A phenylalanine on one of the target's helices sits amid the site studied here, a largely hydrophobic patch bordered by glutamates and arginines. The target is a transposase zinc-ribbon domain-containing protein from Desulfobacterales, possibly just one domain of it, and the binder is a three-helix minibinder of 63 residues. Every structure and binding effect described here is a prediction, and nothing has been measured.

Target sequence: METTENTATAINPGTPATFTAADALAAFGPEFLDAGFCQDWVLRRLHPAGVFCPGCGAAIEGDNRLQRFWNGLRLTCPACGKFFTALTGTFLARSQQSFTELVLLAFLLEAGFSNTETARLVRNHPNTVRMWRLKFETLKEVESLIHAH

Starting binder: MKKFNAKKLVEKLKENDEVRDYLKKLLSELIEEYEKNPDISREEAIERVKEVLEKVFEKFLDQ

The two are predicted to dock like this:
Amino acid sequence: METTENTATAINPGTPATFTAADALAAFGPEFLDAGFCQDWVLRRLHPAGVFCPGCGAAIEGDNRLQRFWNGLRLTCPACGKFFTALTGTFLARSQQSFTELVLLAFLLEAGFSNTETARLVRNHPNTVRMWRLKFETLKEVESLIHAH
Amino acid sequence: MKKFNAKKLVEKLKENDEVRDYLKKLLSELIEEYEKNPDISREEAIERVKEVLEKVFEKFLDQ
């Protein structure tokens, strides 16, 4: 893809950021797996530049809309009508895991647990855990390719 | 438990077989409990895992 040469990079303020399992682990001390902290940390990490519609890029304003966004609730873009949440357009789109489960999955992945062990511990399907392992591994590989020292 | 730190625990688990084996033993016991109590929710299961992680941290890293 020739996007790095001729196209604006992913520095658009409306483009959601990513994070790795290692990033999540580094963020948590005594508040590990606290539901409110996990949600707030994940959503703020995904949207460091603020709230923008994933469909049209319009900045989202209004205290009620912003509060819904940061609480993970669905909202409607007033400019284009798209329904979305804070997860739409991110690597967490369509996730059915709670934020605490996602942080725990990151921990277990970094600690070297198998998909089967992890699935039994969080009472989920091994395929769901496998999907998350692959997502976190893919993000790690992408970070290595674009990481600047 | 005072200063739980997930990163420190993961690093210890990677470098120390005794810590890793102890954690896996406790987690295996949890899995047996889940099989005996199928009504445990996923949210409760996650909380139980958190408690085990804190216990292991306290035993091996909070000294």

That phenylalanine is the target's Phe107. Each step mutates the binder and is compared with the current lead, which at first is the starting design.

Q: The binder's Lys24, in helix 2, lies against the target's Phe113 and forms a salt bridge with its Glu117. The binder's Ile40, in a loop, hydrogen-bonds through its backbone to the target's Arg123. What does K24A+I40L do?

A: The variant ranks lower. Leu40 keeps the backbone bond, and the binder's Tyr34 gains one to the target's Leu121, but Ala24 loses touch with the target. The likely cost is lysine's combination of a long nonpolar stem and a charged tip.

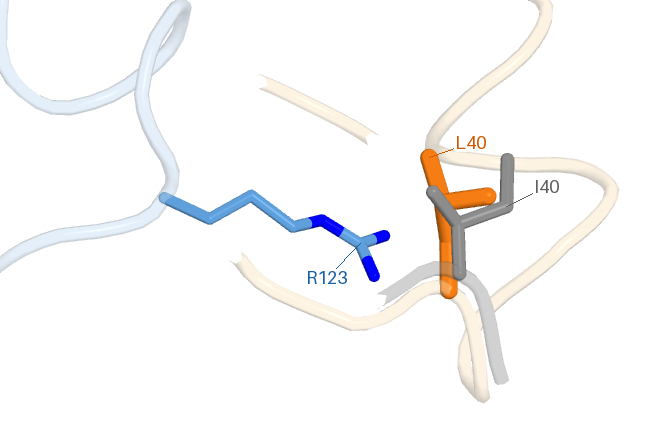
I40L beside the target's Arg123, with the old side chain gray, the new one orange and target residues blue. These views use one predicted model apiece and draw its polar contacts as dashes; a bond that most other predictions lack is treated as absent in the text.

Q: The binder's Phe4, in the opening loop, rests on the target's Phe32, while its Glu35, in helix 2, pairs with the target's Arg120. How does F4V+E35Q fare?

A: Predicted affinity decreases, and the binder can no longer be placed reliably. Valine offers less surface than an aromatic ring and glutamine has no charge, so either mutation could be responsible.

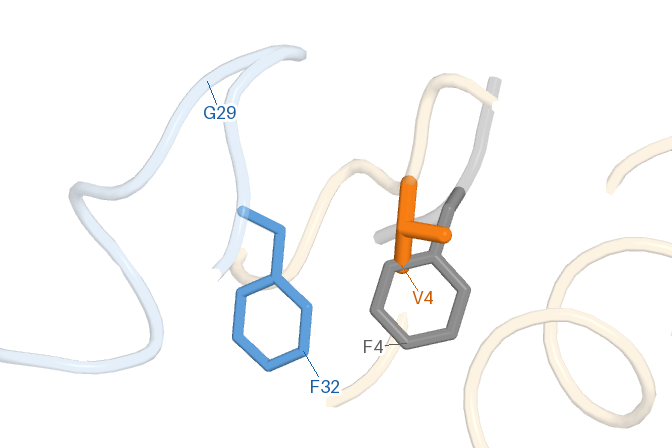
F4V with the target's Gly29 and Phe32.

Q: Val10 in binder helix 1 touches the target's Phe107, Glu110 and Ala111, and Leu53 in binder helix 3 touches its Phe32 and Phe107. What about V10W+L53A?

A: This is a poorer predicted binder, with an uncertain docking position. Tryptophan may be too bulky here, or alanine may leave a hollow beside the two target rings.

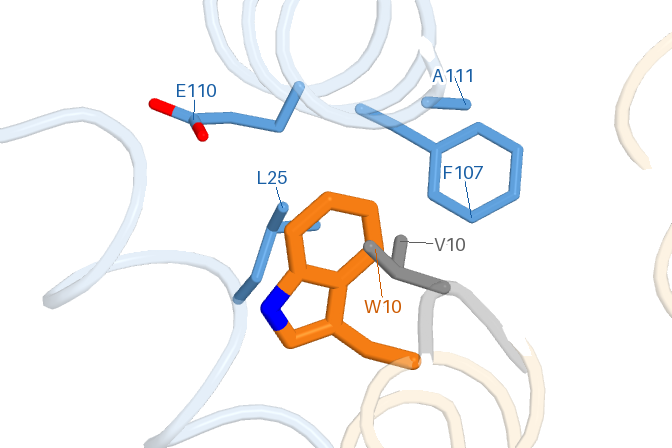
V10W among the target's Leu25, Phe107, Glu110 and Ala111.

Q: Leu9 in binder helix 1 meets the target's Phe107, and Leu23 in helix 2 meets the target's Phe113. What follows from L9V+L23M?

A: The pair is predicted to be harmful. Val9 falls out of contact, Met23 only grazes Phe113, and the binder's Ala6 and Val10 also leave Phe107. New contacts with the target's Ala22 and Phe32 apparently cannot make up for the thinner cover on those rings.

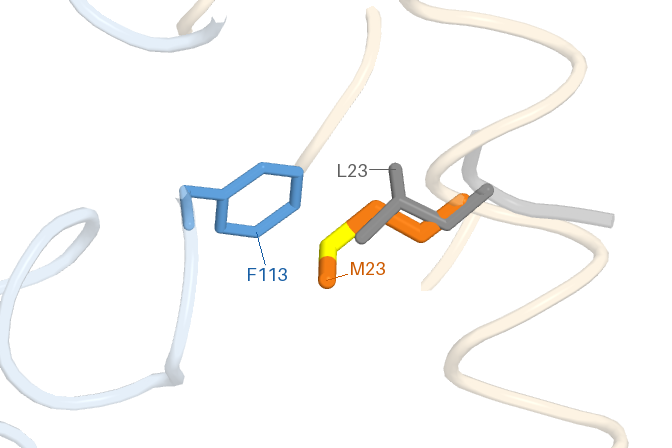
L23M next to the target's Phe113.

Q: The binder's Val10 still sits against the target's Phe107, Glu110 and Ala111, while its Arg20, in helix 2, has no lasting contact. How does V10F+R20F compare?

A: It ranks higher and becomes the current lead. Phe10 keeps valine's partners and adds the target's Ala21 and Leu25, while Phe20 reaches the target's Phe113. The added nonpolar contact, from either ring or both, probably outweighs what is lost: the binder's Ala6 leaves Phe107, and its Lys14 gives up a salt bridge to Glu110.

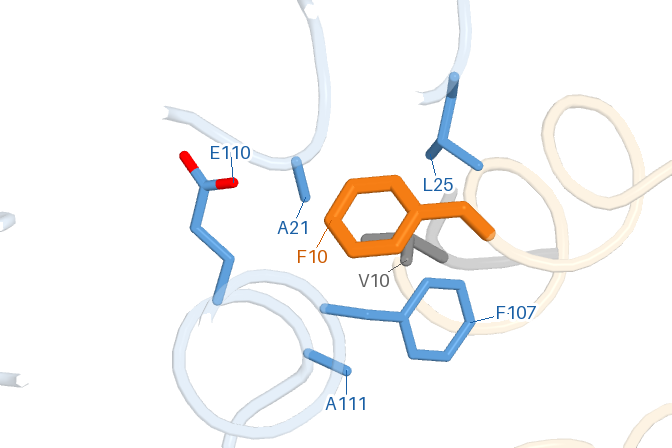
V10F with the target's Ala21, Leu25, Phe107, Glu110 and Ala111.

Q: Ala6, at the start of binder helix 1, now touches the target's Leu25 and Phe32. The binder's loop residue Asn37 just brushes the target's Arg123. What happens with A6P+N37D?

A: The variant is predicted to bind far worse, and no trustworthy complex emerges. Proline restricts the backbone and aspartate adds a charge to the loop, but this step cannot tell their effects apart.

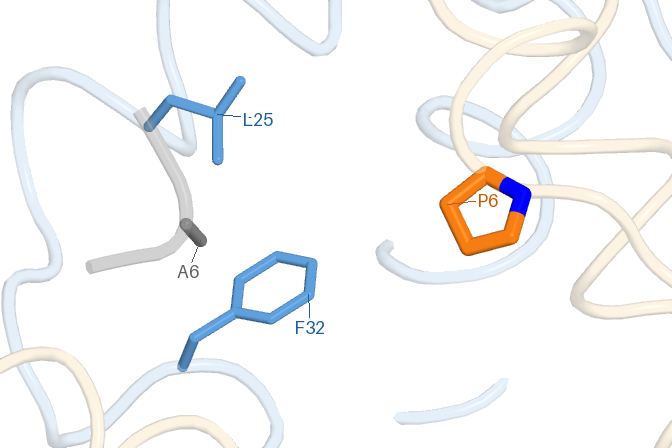
A6P, overlaid on the earlier design's pose, with the target's Leu25 and Phe32.

Q: In binder helix 2, Leu27 contacts the target's Phe113 and Leu121, and Ile31 its Arg120 and Leu121. Arg42 in binder helix 3 forms a salt bridge with the target's Glu101 and leans on its Arg123. What does L27V+I31K+R42D bring?

A: Predicted affinity decreases sharply, leaving the binding mode unresolved. All three mutations are plausible culprits: valine shortens a hydrophobic contact, lysine brings positive charge toward Arg120, and aspartate sets negative charge against Glu101.

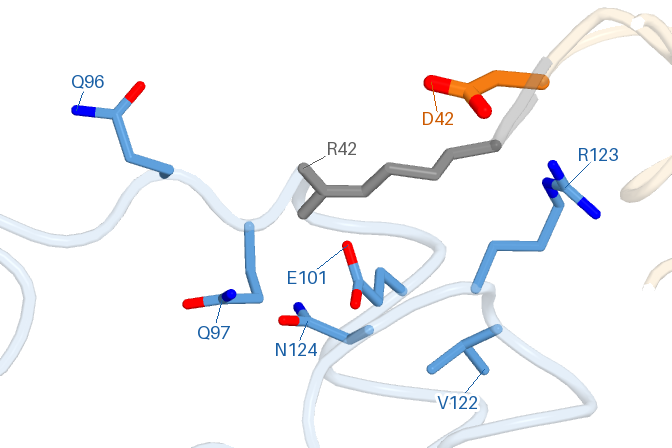
R42D, overlaid on the earlier design's pose, with the target's Gln96, Gln97, Glu101, Val122, Arg123 and Asn124.

Q: The binder's Phe4 and Phe20 lie against the target's Phe32 and Phe113, respectively. What is the effect of F4L+F20L?

A: The design ranks far lower. Leu4 still reaches Phe32, but Leu20 leaves Phe113 and only skims the target's Ala111. The binder's Lys14 also loses its hydrogen bond to the target's Glu110 backbone, and its Lys24 loses the bridge to Glu117. That pattern points toward position 20, though the mutation at 4 may contribute.

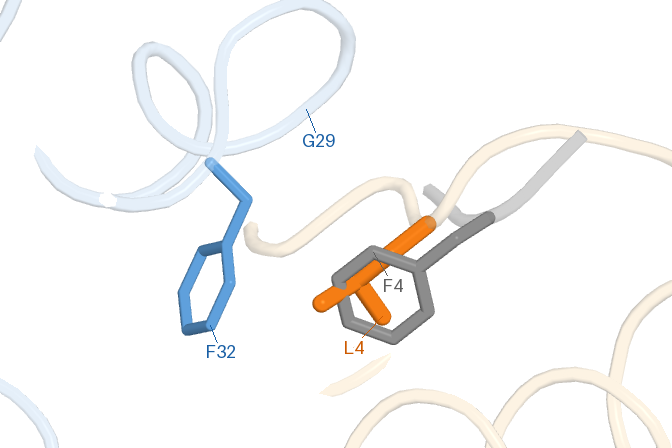
F4L with the target's Gly29 and Phe32.

Q: With the binder's Ala6 against the target's Leu25 and Phe32, and its Glu35 paired with the target's Arg120, where does A6Y+E35Y land?

A: It is a much poorer predicted binder, without a dependable pose. Tyrosine may crowd the space that alanine occupies, and at position 35 it gives up the charge needed for a salt bridge.

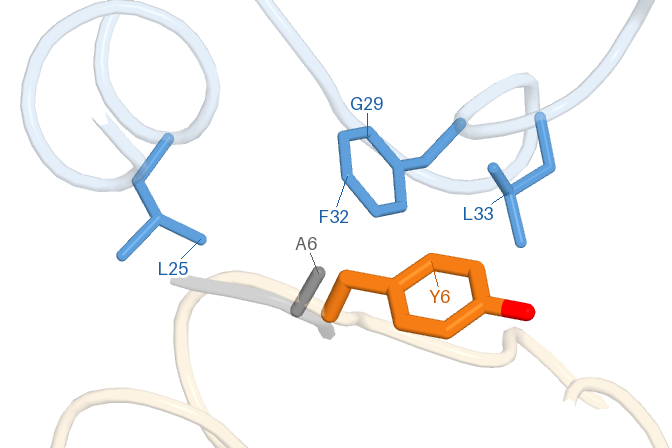
A6Y with the target's Leu25, Gly29, Phe32 and Leu33.

Q: The binder's loop residue Asn5 has no regular partner, its Ala6 touches the target's Leu25 and Phe32, and its Val49, in helix 3, touches the target's Leu104 and Leu121. What comes of N5S+A6P+V49I?

A: Predicted affinity increases, and this is the new lead. Ser5 stays off the target, Pro6 nestles against Phe28, Gly29 and Phe32, and Ile49 keeps both leucines. The binder's Ile46 also gains the target's Thr100.

Serine followed by proline often starts a helix well, and isoleucine may fill its space more fully. Since A6P also appears in the earlier loss, that result probably reflects N37D or the different neighbors of the proline.

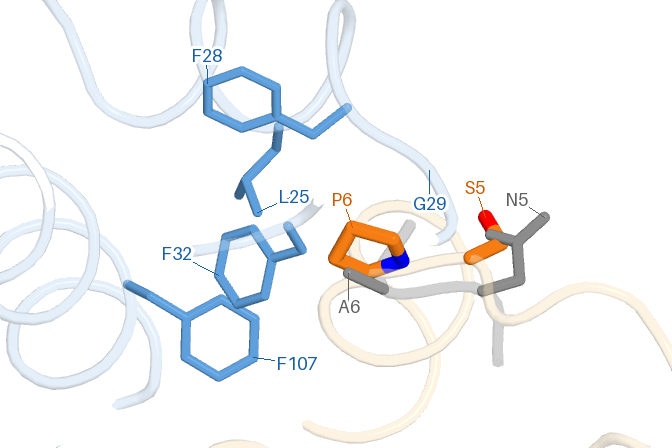
A6P and N5S with the target's Leu25, Phe28, Gly29, Phe32 and Phe107.

Q: Leu13 in binder helix 1 contacts the target's Phe107, and the binder's Ile31 contacts the target's Arg120 and Leu121. How does L13F+I31T turn out?

A: It is predicted to bind worse. Phe13 retains Phe107, and Thr31 keeps both partners and even hydrogen-bonds to Arg120, but the binder's Lys14 loses its bond to the target's Glu110 backbone. The larger ring may nudge helix 1, or threonine may cover Leu121 less well.

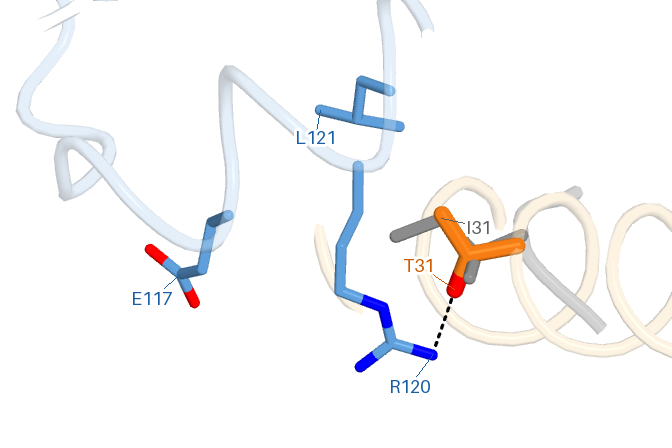
I31T with the target's Glu117, Arg120 and Leu121.

Q: The binder's Lys24 engages the target's Phe113 and Glu117, and its Leu27 spans the target's Phe113 and Leu121. What does K24P+L27T do?

A: These mutations are predicted to be very harmful, and the binder's placement becomes doubtful. Proline removes the salt bridge and probably distorts helix 2, while threonine puts a hydroxyl on a hydrophobic surface.

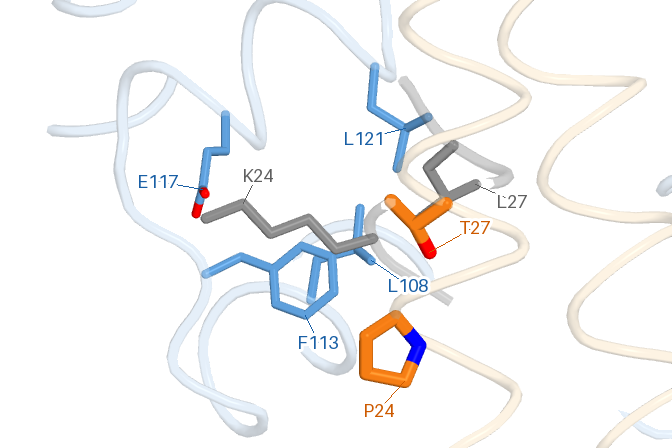
L27T and K24P with the target's Leu108, Phe113, Glu117 and Leu121.

Q: The binder's Phe10 touches the target's Leu25, Phe107, Glu110 and Ala111, whereas its loop residue Asp39 has no stable contact. What about F10E+D39S?

A: This is a better predicted binder and takes over as the lead. Glu10 keeps Leu25, Glu110 and Ala111, although it leaves Phe107 and brings like charge close to Glu110. Ser39 makes no contact.

Elsewhere, the binder's Pro6 gains the target's Phe107, Lys7 gains Ala26, and Arg42 bonds to the backbone of Arg123, while the binder's Tyr34 and Ala45 lose their hold on Leu121 and Arg123, respectively. A small resettling of the binder may be what helps, but the contacts give no clear explanation.

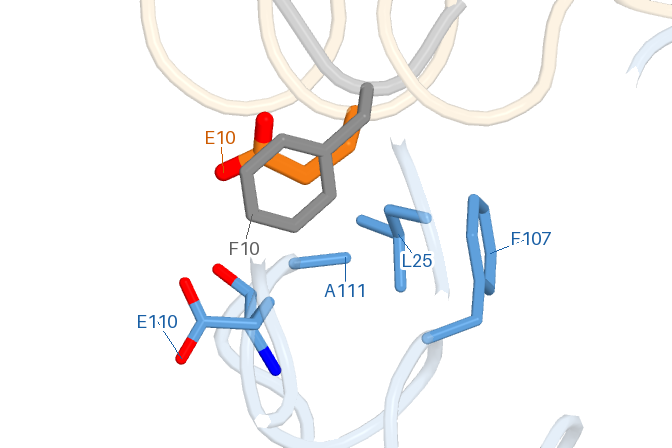
F10E with the target's Leu25, Phe107, Glu110 and Ala111.

Q: Neither the binder's Asn16, in a loop, nor its Leu61, in helix 3, makes lasting contact with the target. How does N16D+L61V compare?

A: The pair is predicted to be helpful and is carried forward. Neither new residue engages the target, and the binder's Leu13 actually loses Phe107. The contacts do not explain the gain, which may arise within the binder's own fold.

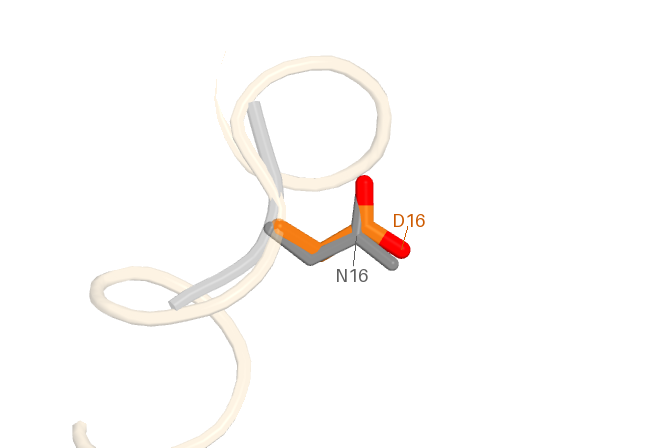
N16D, with no target residue near enough to be drawn.

Q: The binder's Phe4 rests on the target's Phe32, and its loop residue Pro38 makes a backbone hydrogen bond to the target's Arg123. What follows from F4A+P38L?

A: Predicted affinity decreases steeply, and the model gives no reliable arrangement of the chains. Alanine removes the ring that covers Phe32, and leucine may loosen a loop that proline holds in shape.

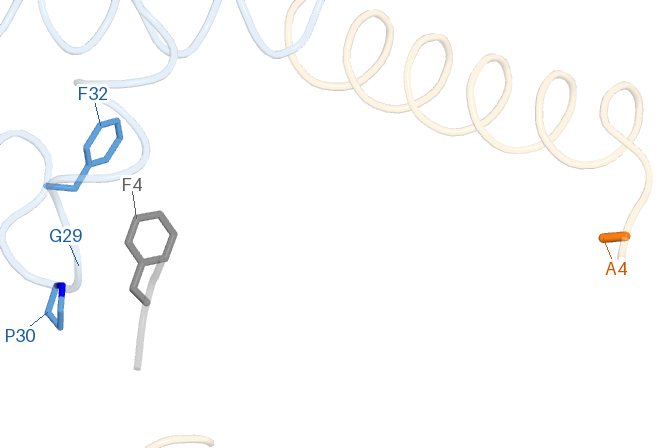
F4A, overlaid on the earlier design's pose, with the target's Gly29, Pro30 and Phe32.

Q: The binder's Glu10 lies against the target's Leu25, Glu110 and Ala111, while its Glu54, in helix 3, has no steady partner. What happens with E10D+E54Y?

A: The variant ranks much lower. Asp10 touches only Leu25, yet its charge remains near Glu110. Tyr54 bonds to the backbone of the target's Pro30, but the binder's Lys50 loses its bond to Phe32, Ile46 leaves Leu33, and Phe20 leaves Gly112. Aspartate may keep the repulsion while giving up packing, or tyrosine may displace helix 3.

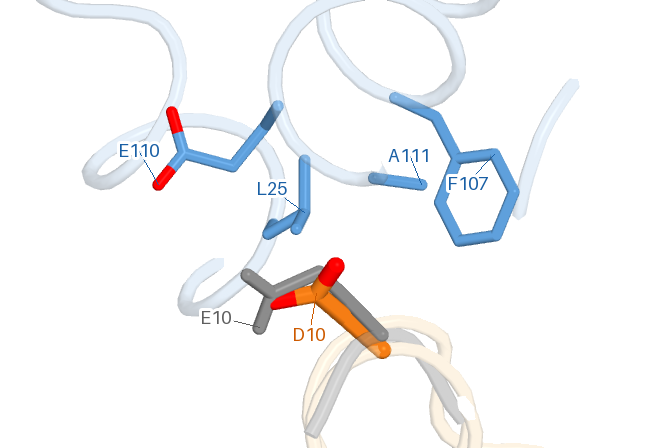
E10D with the target's Leu25, Phe107, Glu110 and Ala111.

Q: The binder's Asp21, in helix 2, and Glu51, in helix 3, both lack regular target contacts. What is the effect of D21N+E51K?

A: The mutations are predicted to be harmless, with about the same ranking, so the current lead stays. Both positions remain off the interface, which probably explains their tolerance. The backbone bond from the binder's Pro38 to the target's Arg123 disappears at no evident cost.

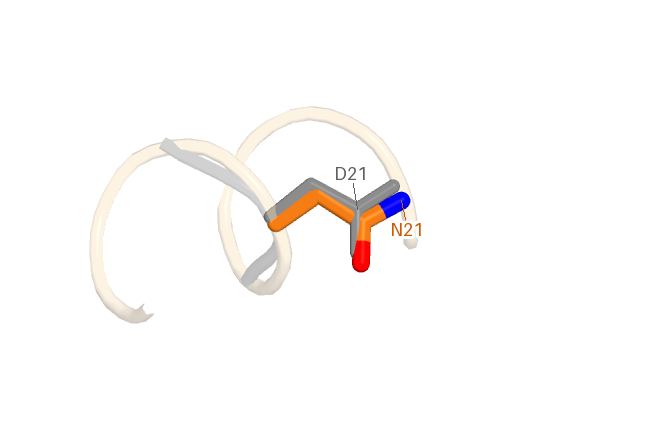
D21N, with no target residue within drawing range.

The best design overall carries N5S+A6P+V10E+N16D+R20F+D39S+V49I+L61V. It ranks far higher than the start, and its interface is predicted with confidence.

Final binder: MKKFSPKKLEEKLKEDDEVFDYLKKLLSELIEEYEKNPSISREEAIERIKEVLEKVFEKFVDQ

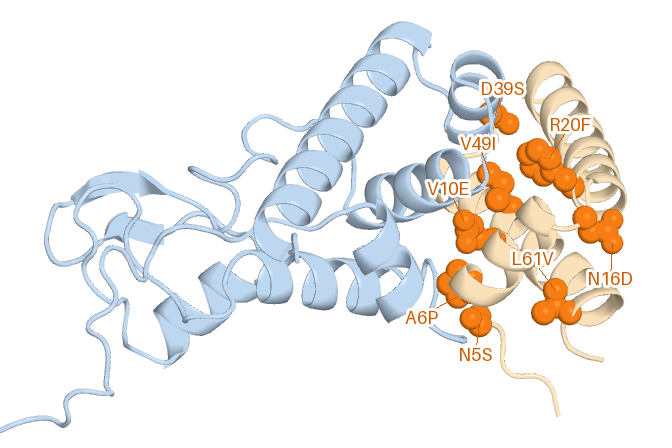
The final complex, with the target pale blue, the binder pale orange and side chains that differ from the start shown as orange spheres.

So what does this target want? Mutations come in groups here, so each preference is an inference. The predictions favor nonpolar cover for the target's aromatic rings: binder Phe4 and Pro6 on Phe32; Pro6, Leu9 and Leu53 on Phe107; and Phe20, Leu23 and Leu27 on Phe113. Aliphatic side chains at binder positions 27, 31 and 49 suit the target's Leu121. Position 10 accepts either phenylalanine or glutamate, so it need not be hydrophobic.

Around that patch, the predictions favor keeping the binder's Lys24, Glu35 and Arg42 opposite the target's Glu117, Arg120 and Glu101. They also favor the bonds from the binder's Lys14 and Lys50 to the target backbone, and a loop at binder positions 38 to 41 that offers its backbone to the target's Arg123.

The variants that fare worse in prediction suggest what to avoid: shrinking the side chains that cover the rings, removing the salt bridges at binder positions 24, 35 and 42, and placing tyrosine at 6, tryptophan or aspartate at 10, or proline within helix 2.